The target is uracil-DNA glycosylase from Micrococcaceae.

Target sequence: MHSVDECRIVSLFSNTGEASPRGYVWAGDDAAATRLLGLQYQLGLRPEWIMPWNAYPWFTPGEANGKLTPEQLHAGLKPLLTFLKTVPRVSAIVAHGTEANRLAQMLLKTDNPLIWRRGLKVYKARALHGRAFAGSKERQTEWLIEMGRAYADAMARAGLQAGRA

Starting binder sequence: MKEEILAQIKSQKNFLFNALENAKKKGNKELVEYIIRQFKFQLKIMKKLAKEYGMEKELEEIKKEYFKKSKEVRKKLKKQ

A model of the two together, with the target as the first chain:
């Protein structure tokens, strides 16, 4: 049985996509979810090491491309802190996109022992929503390589070795 | 806080369900098992949050959806 203490990395996203009968997604599509999880699998990240989190877990139709108002972004701080208390061994955040990175930077600046005692480090990655990946196949490949590097850096920060575990 | 935590839990479930469906369509058995393991682990974290904020009923419904979906996907892939 796996402990919550095995979680070492948070994948931080901005907001959810348009509501559907399944009530879901980043401002990306089904391909975005497969793209990320496929990458994490190929990198040898164990599922128990990673937990996703949204800065703002609701749909924002007038703010396409994952943009958040300052109020929406600020409102994400306390829930993120609450979540981090639940997963005390997290030491790396991969922040997908500008807004997720802004929330992560706000988190790093809090005067909270739960944050600075961990030596929490943030690694920026490209957002997953469809507009963020709008480009040639060659560009999409480059963006995936950069995203893989962000996760490799997060693994190294967290003391994790890629493997067949 | 309760509403935000519930929204996070629902969003995470739906994200994994979409990823699971796409992996099923591609016949990628190894990725399917990876996703199922991740959801089982996320349920452990979600259980702690649900207990703290009185959302045990909502989480039980999510568990039922998860087990139904994972069984369906595994069955489909074994027949291929």
């Amino acid at each position: 049985m796996h402990s919550v203490d095995e979680c070492r990395i948070v994948s931080l996203f901005s907001n959810t996509g348009e509501a559907s009968p399944r009530g879901y997604v980043w401002a990306g599509d089904d391909a975005a979810a497969t793209r990320l999880l496929g990458l994490q699998y190929q990198l040898g990240l164990r599922p128990e090491w990673i937990m996703p989190w949204n800065a703002y877990p609701w749909f924002t139709p007038g703010e396409a491309n994952g943009k958040l108002t300052p109020e929406q972004l600020h409102a994400g701080l306390k829930p993120l802190l609450t979540f981090l208390k639940t997963v005390p061994r997290v030491s790396a955040i991969v922040a997908h996109g500008t807004e997720a990175n802004r929330l992560a930077q706000m988190l790093l600046k809090t005067d909270n022992p739960l944050i600075w005692r961990r030596g929490l480090k943030v690694y920026k990655a490209r957002a997953l929503h469809g507009r963020a990946f709008a480009g040639s196949k060659e560009r999409q490949t480059e963006w995936l390589i950069e995203m893989g590097r962000a996760y490799a850096d997060a693994m190294a920060r967290a003391g994790l070795q890629a493997g067949r575990a | 806080m309760k509403e935000e935590i519930l929204a996070q839990i629902k969003s995470q479930k739906n994200f994994l369900f979409n990823a699971l469906e796409n992996a099923k369509k591609k016949g990628n058995k190894e990725l399917v098992e990876y996703i199922i393991r991740q959801f089982k682990f996320q349920l452990k974290i979600m259980k702690k949050l649900a207990k703290e904020y009185g959302m045990e009923k909502e989480l039980e419904e999510i568990k039922k959806e998860y087990f139904k979906k994972s069984k369906e996907v595994r069955k489909k892939l074994k027949k291929q």

Every structure and outcome described here, including anything said about binding, was predicted by computation rather than measured.

The variant F15M/L31K/R37N ranked lower than the starting design, which remained the lead. In the binder's first helix, F15 had rested against target W26, A33, L36 and L37; methionine kept only W26 of these and added P52. In the second helix, K31 gave up leucine's contacts with target L37 and Y41, and N37 lost arginine's salt bridge to target E48. Thinner hydrophobic coverage probably hurt, though no single mutation could be blamed.

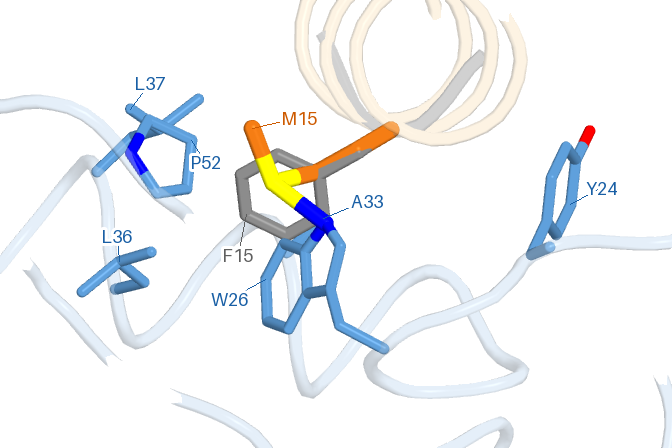
F15M is shown with the old side chain in gray, the new one in orange, and target residues including W26, L36, L37 and P52 in blue. Here and below, any dashes link polar atoms that lie close in one sampled model; the text follows the consensus of the predictions, so the two can differ.

N14D/F41H ranked higher and became the current lead. D14 stayed against target Y24 but lost asparagine's hydrogen bonds to the backbone of R22 and G23. In the second helix, F41 had lain across the target's largely polar N-terminal stretch and E48. Histidine touched target C7, P47 and E48 and hydrogen-bonded to the I50 backbone, as binder Q38 now did too. This edge of the site may suit a polar side chain better than phenylalanine.

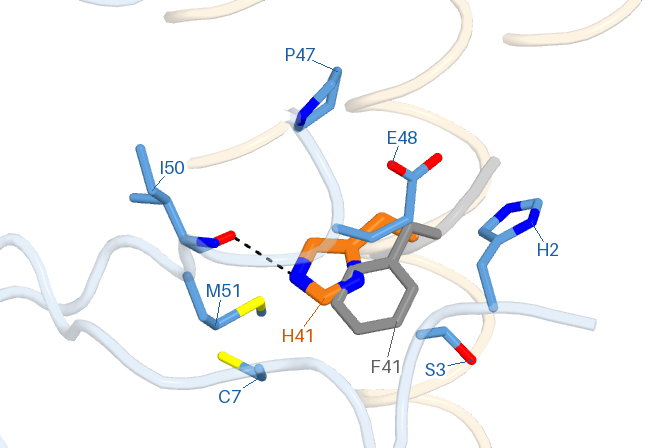
F41H is shown near target C7, P47, E48 and I50.

A19G/H41E/Q42N ranked higher again, and all three mutations were carried forward. N42, shorter than glutamine, stayed beside target M51 and hydrogen-bonded to the I50 backbone, a bond that positions 38 and 41 no longer made. Binder F15 also reached target F13. The other changes were hard to read as gains: G19 only grazed target A33 and L37, and E41 put a negative charge next to target E48.

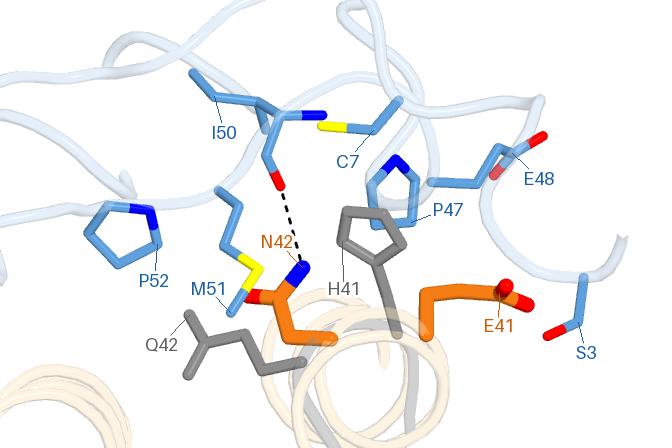
H41E and Q42N are shown with target P47, E48, I50 and M51.

With F15V/F17Y, the design ranked lower than the current lead. Valine touched target W26 and A33 but fell short of F13, L36, L37 and P52, and binder N42 lost its backbone hydrogen bond. Position 17 had no lasting target contact with either ring, so the underfilled hydrophobic patch at position 15 was the likelier cause.

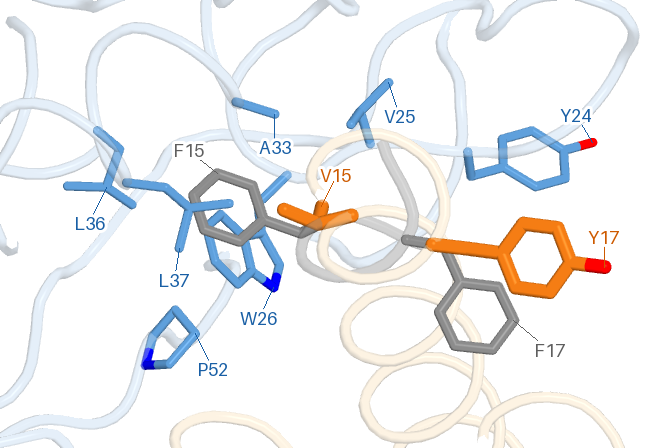
F15V and F17Y are shown with target W26, A33, L36, L37 and P52.

M1F/E21M/I35V also ranked lower, for reasons the contacts left unclear. At the binder's N-terminus, F1 met target K78 and P79 just as methionine had. The smaller V35 still touched target L37, and position 21 stayed off the interface. Nearby, binder L31 lost contact with target G38.

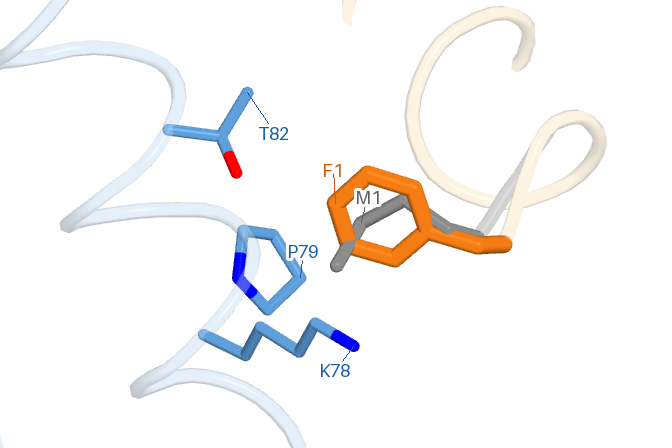
M1F is shown beside target K78, P79 and T82.

M1Y/S11Q ranked lower despite added hydrogen bonds. Y1 kept the contacts with target K78 and P79. In the first helix, Q11 preserved serine's bond to target N54 and extended to Y24 and the backbone of V25 and P57. However, binder A7, D14 and F15 lost contact with target W58, Y24 and P52, respectively, suggesting that the longer side chain may have shifted the helix.

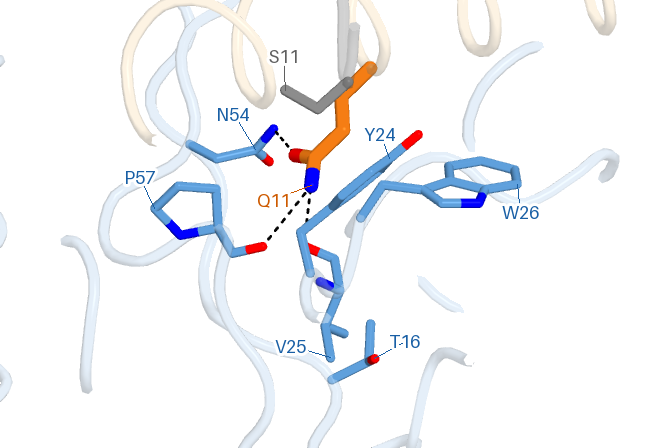
S11Q is shown among target Y24, V25, N54 and P57.

The combination I5A/D14A/F15L ranked lower. All three mutations made first-helix side chains smaller. A5 no longer reached target W53, and A14 left G23 and Y24 for glancing contact with R22 and V25. Leucine covered much of phenylalanine's patch, gaining target W26 but missing F13, so the losses at positions 5 and 14 could have mattered as much as the missing ring.

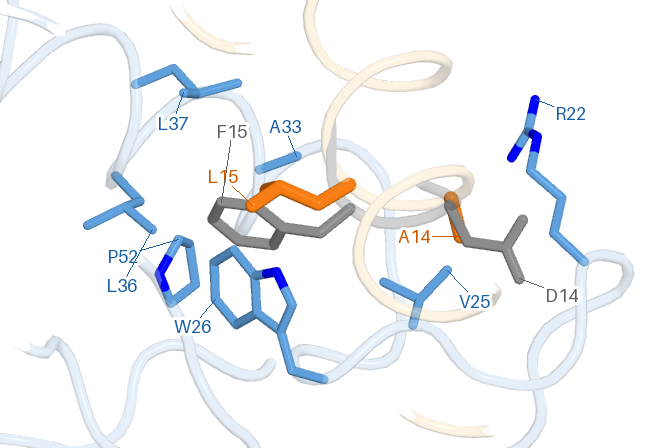
F15L and D14A are shown with target R22, V25, W26, L36, L37 and P52.

L16V/N42Q ranked lower as well. Binder L16 had touched target L37, which the shorter, β-branched valine did not reach. Restoring glutamine at position 42 recovered contact with target P52 but removed the hydrogen bond to the I50 backbone, and binder F15 slipped away from target F13 and P52. The result was consistent with a preference for N42, although V16 could also have explained it.

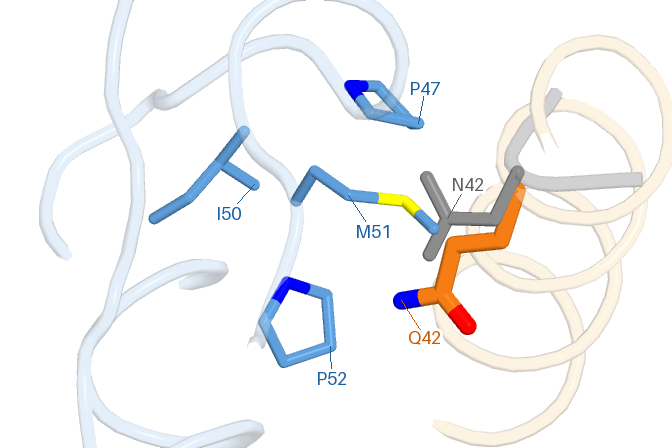
N42Q is shown beside target I50, M51 and P52.

S11N/Q12I/N18S ranked higher and took over as the current lead. N11 lay against target N54 and hydrogen-bonded to the P57 backbone. I12 traded glutamine's bond to the target P52 backbone for nonpolar contact with P52 and W53, a plausible match for those two rings. S18 touched target Y24 where asparagine had touched V25. Elsewhere, binder I5 gained target P79 and T82, and binder K25 formed a salt bridge with target D30. The first helix seemed better seated, but the credit belonged to the set.

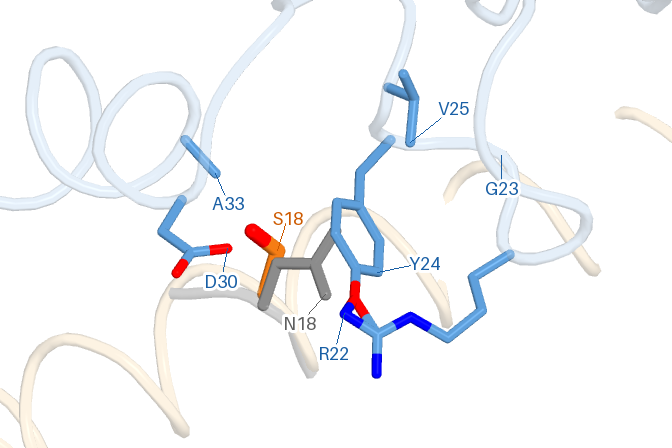
N18S is shown near target Y24, V25 and D30.

D14N/G19A/K26E ranked about level with the current lead and was not kept. The first two mutations restored starting residues: N14 retained target Y24, while A19 sat against A33 and L37 and hydrogen-bonded through its backbone to T34. E26 only brushed target T34. Unless opposing effects cancelled, neither D14 nor G19 was essential to the earlier gains.

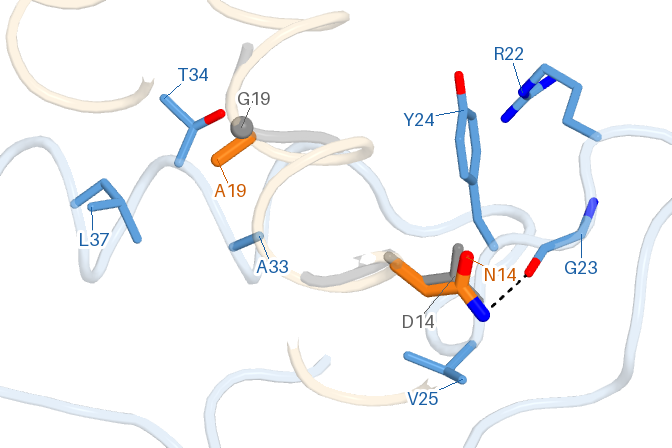
G19A and D14N are shown with target Y24, A33, T34 and L37.

N22H/R37W/Q38T left the ranking essentially unchanged. H22 kept asparagine's hydrogen bond to target T34 and spread onto D30 and A31. In the second helix, W37 added target R46 to the existing P47 contact, while T38 kept P47 but lost glutamine's bond to Q40. The salt bridge from binder K25 to target D30 also disappeared, so the larger rings may merely have offset lost polar interactions.

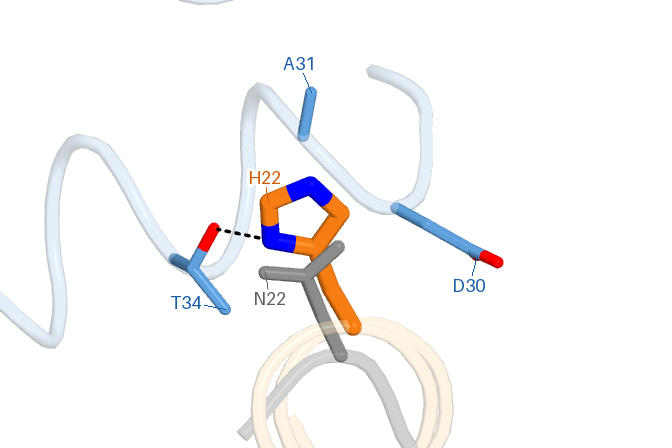
N22H is shown beside target D30, A31 and T34.

I5K/K10R/L16I ranked far lower. I5 had nestled against target W53, P79 and T82, whereas lysine left that site and only skimmed W58. I16 lost leucine's contact with target L37, and position 10 had no stable contact before or after. The start of the first helix rearranged, with binder M1 leaving target K78 and P79, and binder L6 meeting P57 and W58. A charge at a mostly nonpolar site was a likely cause, though the position 16 mutation may have contributed.

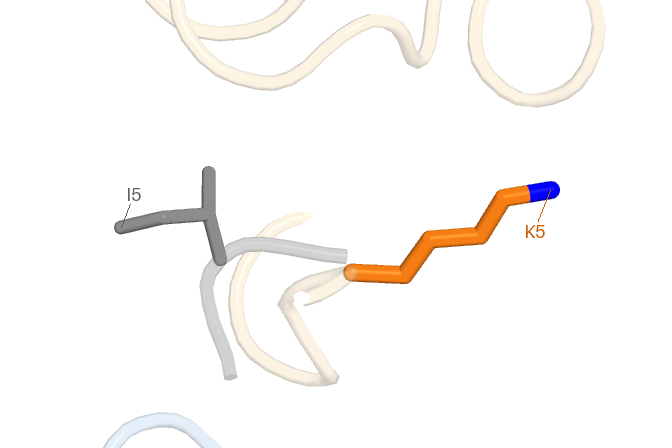
I5K is shown with the old binder laid onto the new pose, with no target residue near enough to draw.

For F15Y/Y53F/K78A, the ranking hardly moved. Y15 retained target F13, W26, A33, L37 and P52, giving up only L36. F53 touched target T82 as tyrosine had, and position 78, in the binder's third helix, was away from the interface. Set beside the methionine, valine and leucine variants, this suggested that an aromatic ring fills the position 15 site best and that a hydroxyl can be accommodated.

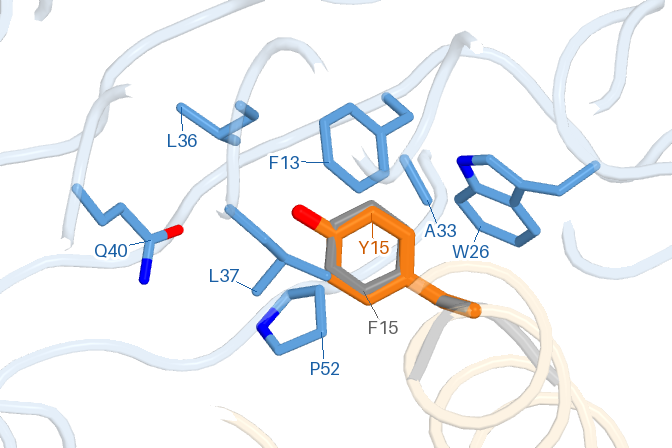
F15Y is shown among target F13, W26, A33, L36, L37 and P52.

E30K/Y53F ranked alongside the current lead without replacing it. Binder position 30 lay against target Y41 with either charge, which suggested that the side chain's carbon stem mattered more than its tip. F53 again kept target T82, so the tyrosine hydroxyl appeared dispensable.

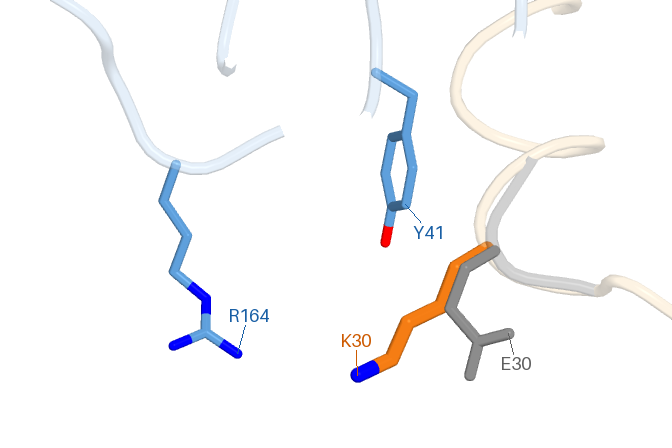
E30K is shown with target Y41 and R164.

The variant S18T/Y34T/E52K ranked lower. In the second helix, Y34 had spanned target Q40, Y41, L45 and P47, hydrogen-bonding to Q40 and the L45 backbone. Threonine reached only Y41. T18 shifted from target Y24 to A33, and position 52 remained marginal with either charge. Losing a ring that supplied both broad contact and hydrogen bonds was the most plausible explanation.

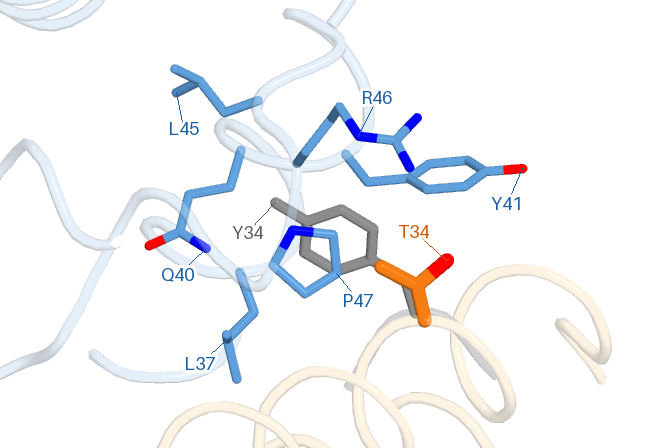
Y34T is shown with target Q40, Y41, L45 and P47.

D14H/E41D/I45L made no clear difference to the ranking. H14 kept target Y24 and exchanged G23 for W26. D41 lost target P47 and still placed a negative charge near E48. L45 held on to target M51 while swapping V87 for C7, suggesting that this second-helix position accepts either aliphatic shape.

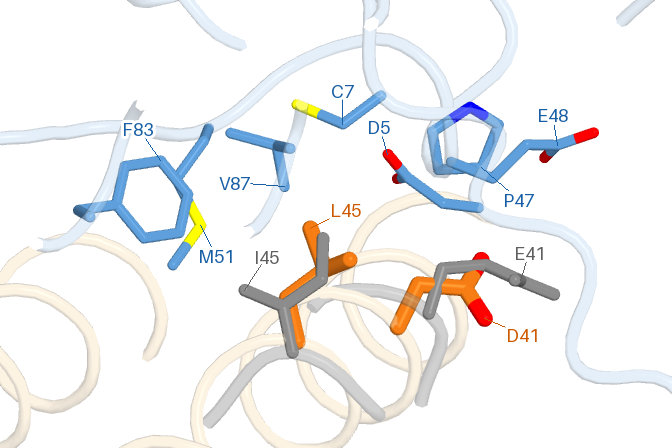
I45L and E41D are shown with target C7, E48, M51 and V87.

I12V/E41A ranked about the same as the current lead. V12 remained a nonpolar partner for target P52, touching M51 in place of W53. A41 still met target E48, now without the like charge, and binder R37 formed a salt bridge to that residue. Binder K44 and K48 lost contact with target V4. Removing the apparent repulsion brought no net gain, but glutamate did not seem necessary either.

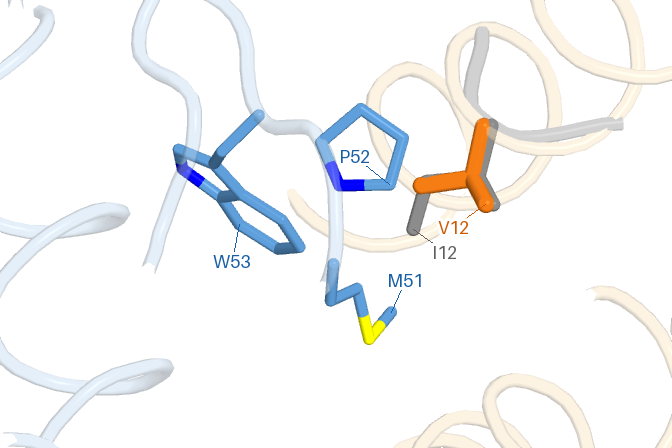
I12V is shown beside target M51, P52 and W53.

S18L/E52L likewise ranked level. L18 made only light contact with target R22, Y24, D30 and A33, and L52 just grazed T82 and T86. The salt bridge from binder K25 to target D30 was lost. Neither leucine found a snug site, which may be why the extra hydrophobic bulk earned nothing.

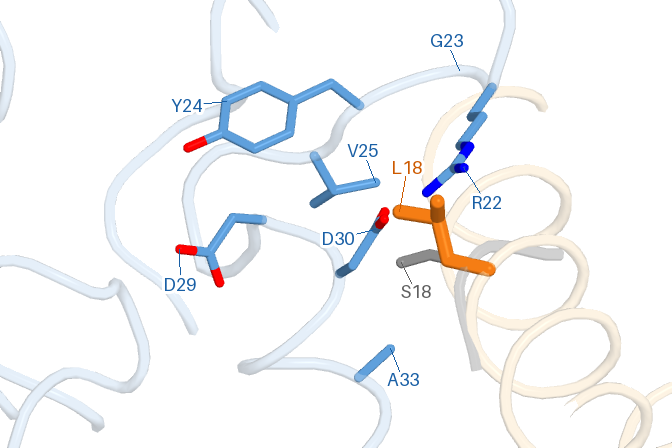
S18L is shown near target R22, Y24, D30 and A33.

The best design overall was the lead established by S11N/Q12I/N18S. Relative to the start it carried S11N/Q12I/N14D/N18S/A19G/F41E/Q42N; it ranked far higher, and its interface was predicted with confidence.

Final binder sequence: MKEEILAQIKNIKDFLFSGLENAKKKGNKELVEYIIRQFKENLKIMKKLAKEYGMEKELEEIKKEYFKKSKEVRKKLKKQ

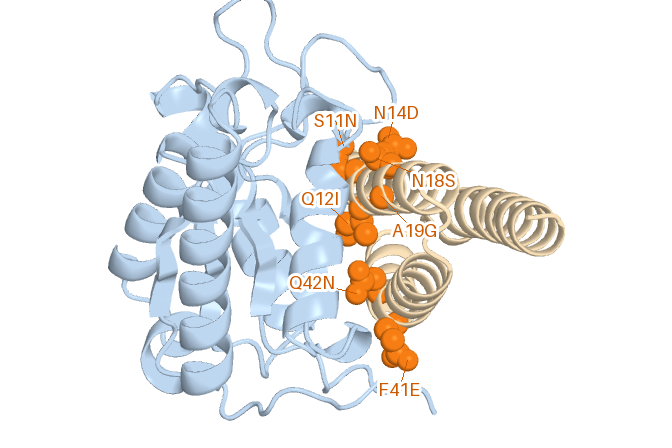
The final complex is shown with the target in pale blue, the binder in pale orange, and side chains that differ from the start as orange spheres.

For this target, the predictions favored a hydrophobic face spread over two binder helices, although every variant combined mutations and individual preferences remain inferences. The first helix did best with phenylalanine or tyrosine at position 15, in the patch around target F13, W26, A33, L37 and P52. It was flanked by isoleucine or valine at 12 against target P52, L16 against target L37, and I5 against target W53, P79 and T82. The second helix was favored with Y34 across target Q40, Y41, L45 and P47, L31 against target Y41, and isoleucine or leucine at 45 against target M51. Short amides suited positions 11 and 42, where asparagine hydrogen-bonded to the target backbone at P57 and I50. Binder positions 14, 18, 30, 41 and 53 tolerated some variation.

The predictions argued against nonaromatic residues at binder position 15, alanine or lysine at 5, β-branched residues at 16, lysine at 31 and a small residue at 34. Variants with an aromatic residue at position 1 or glutamine at 11 or 42 also ranked lower. Extra bulk or hydrogen bonds at the rim did not reliably improve predicted binding, so the favored course is to keep the central hydrophobic contacts intact and fit compact polar side chains around them.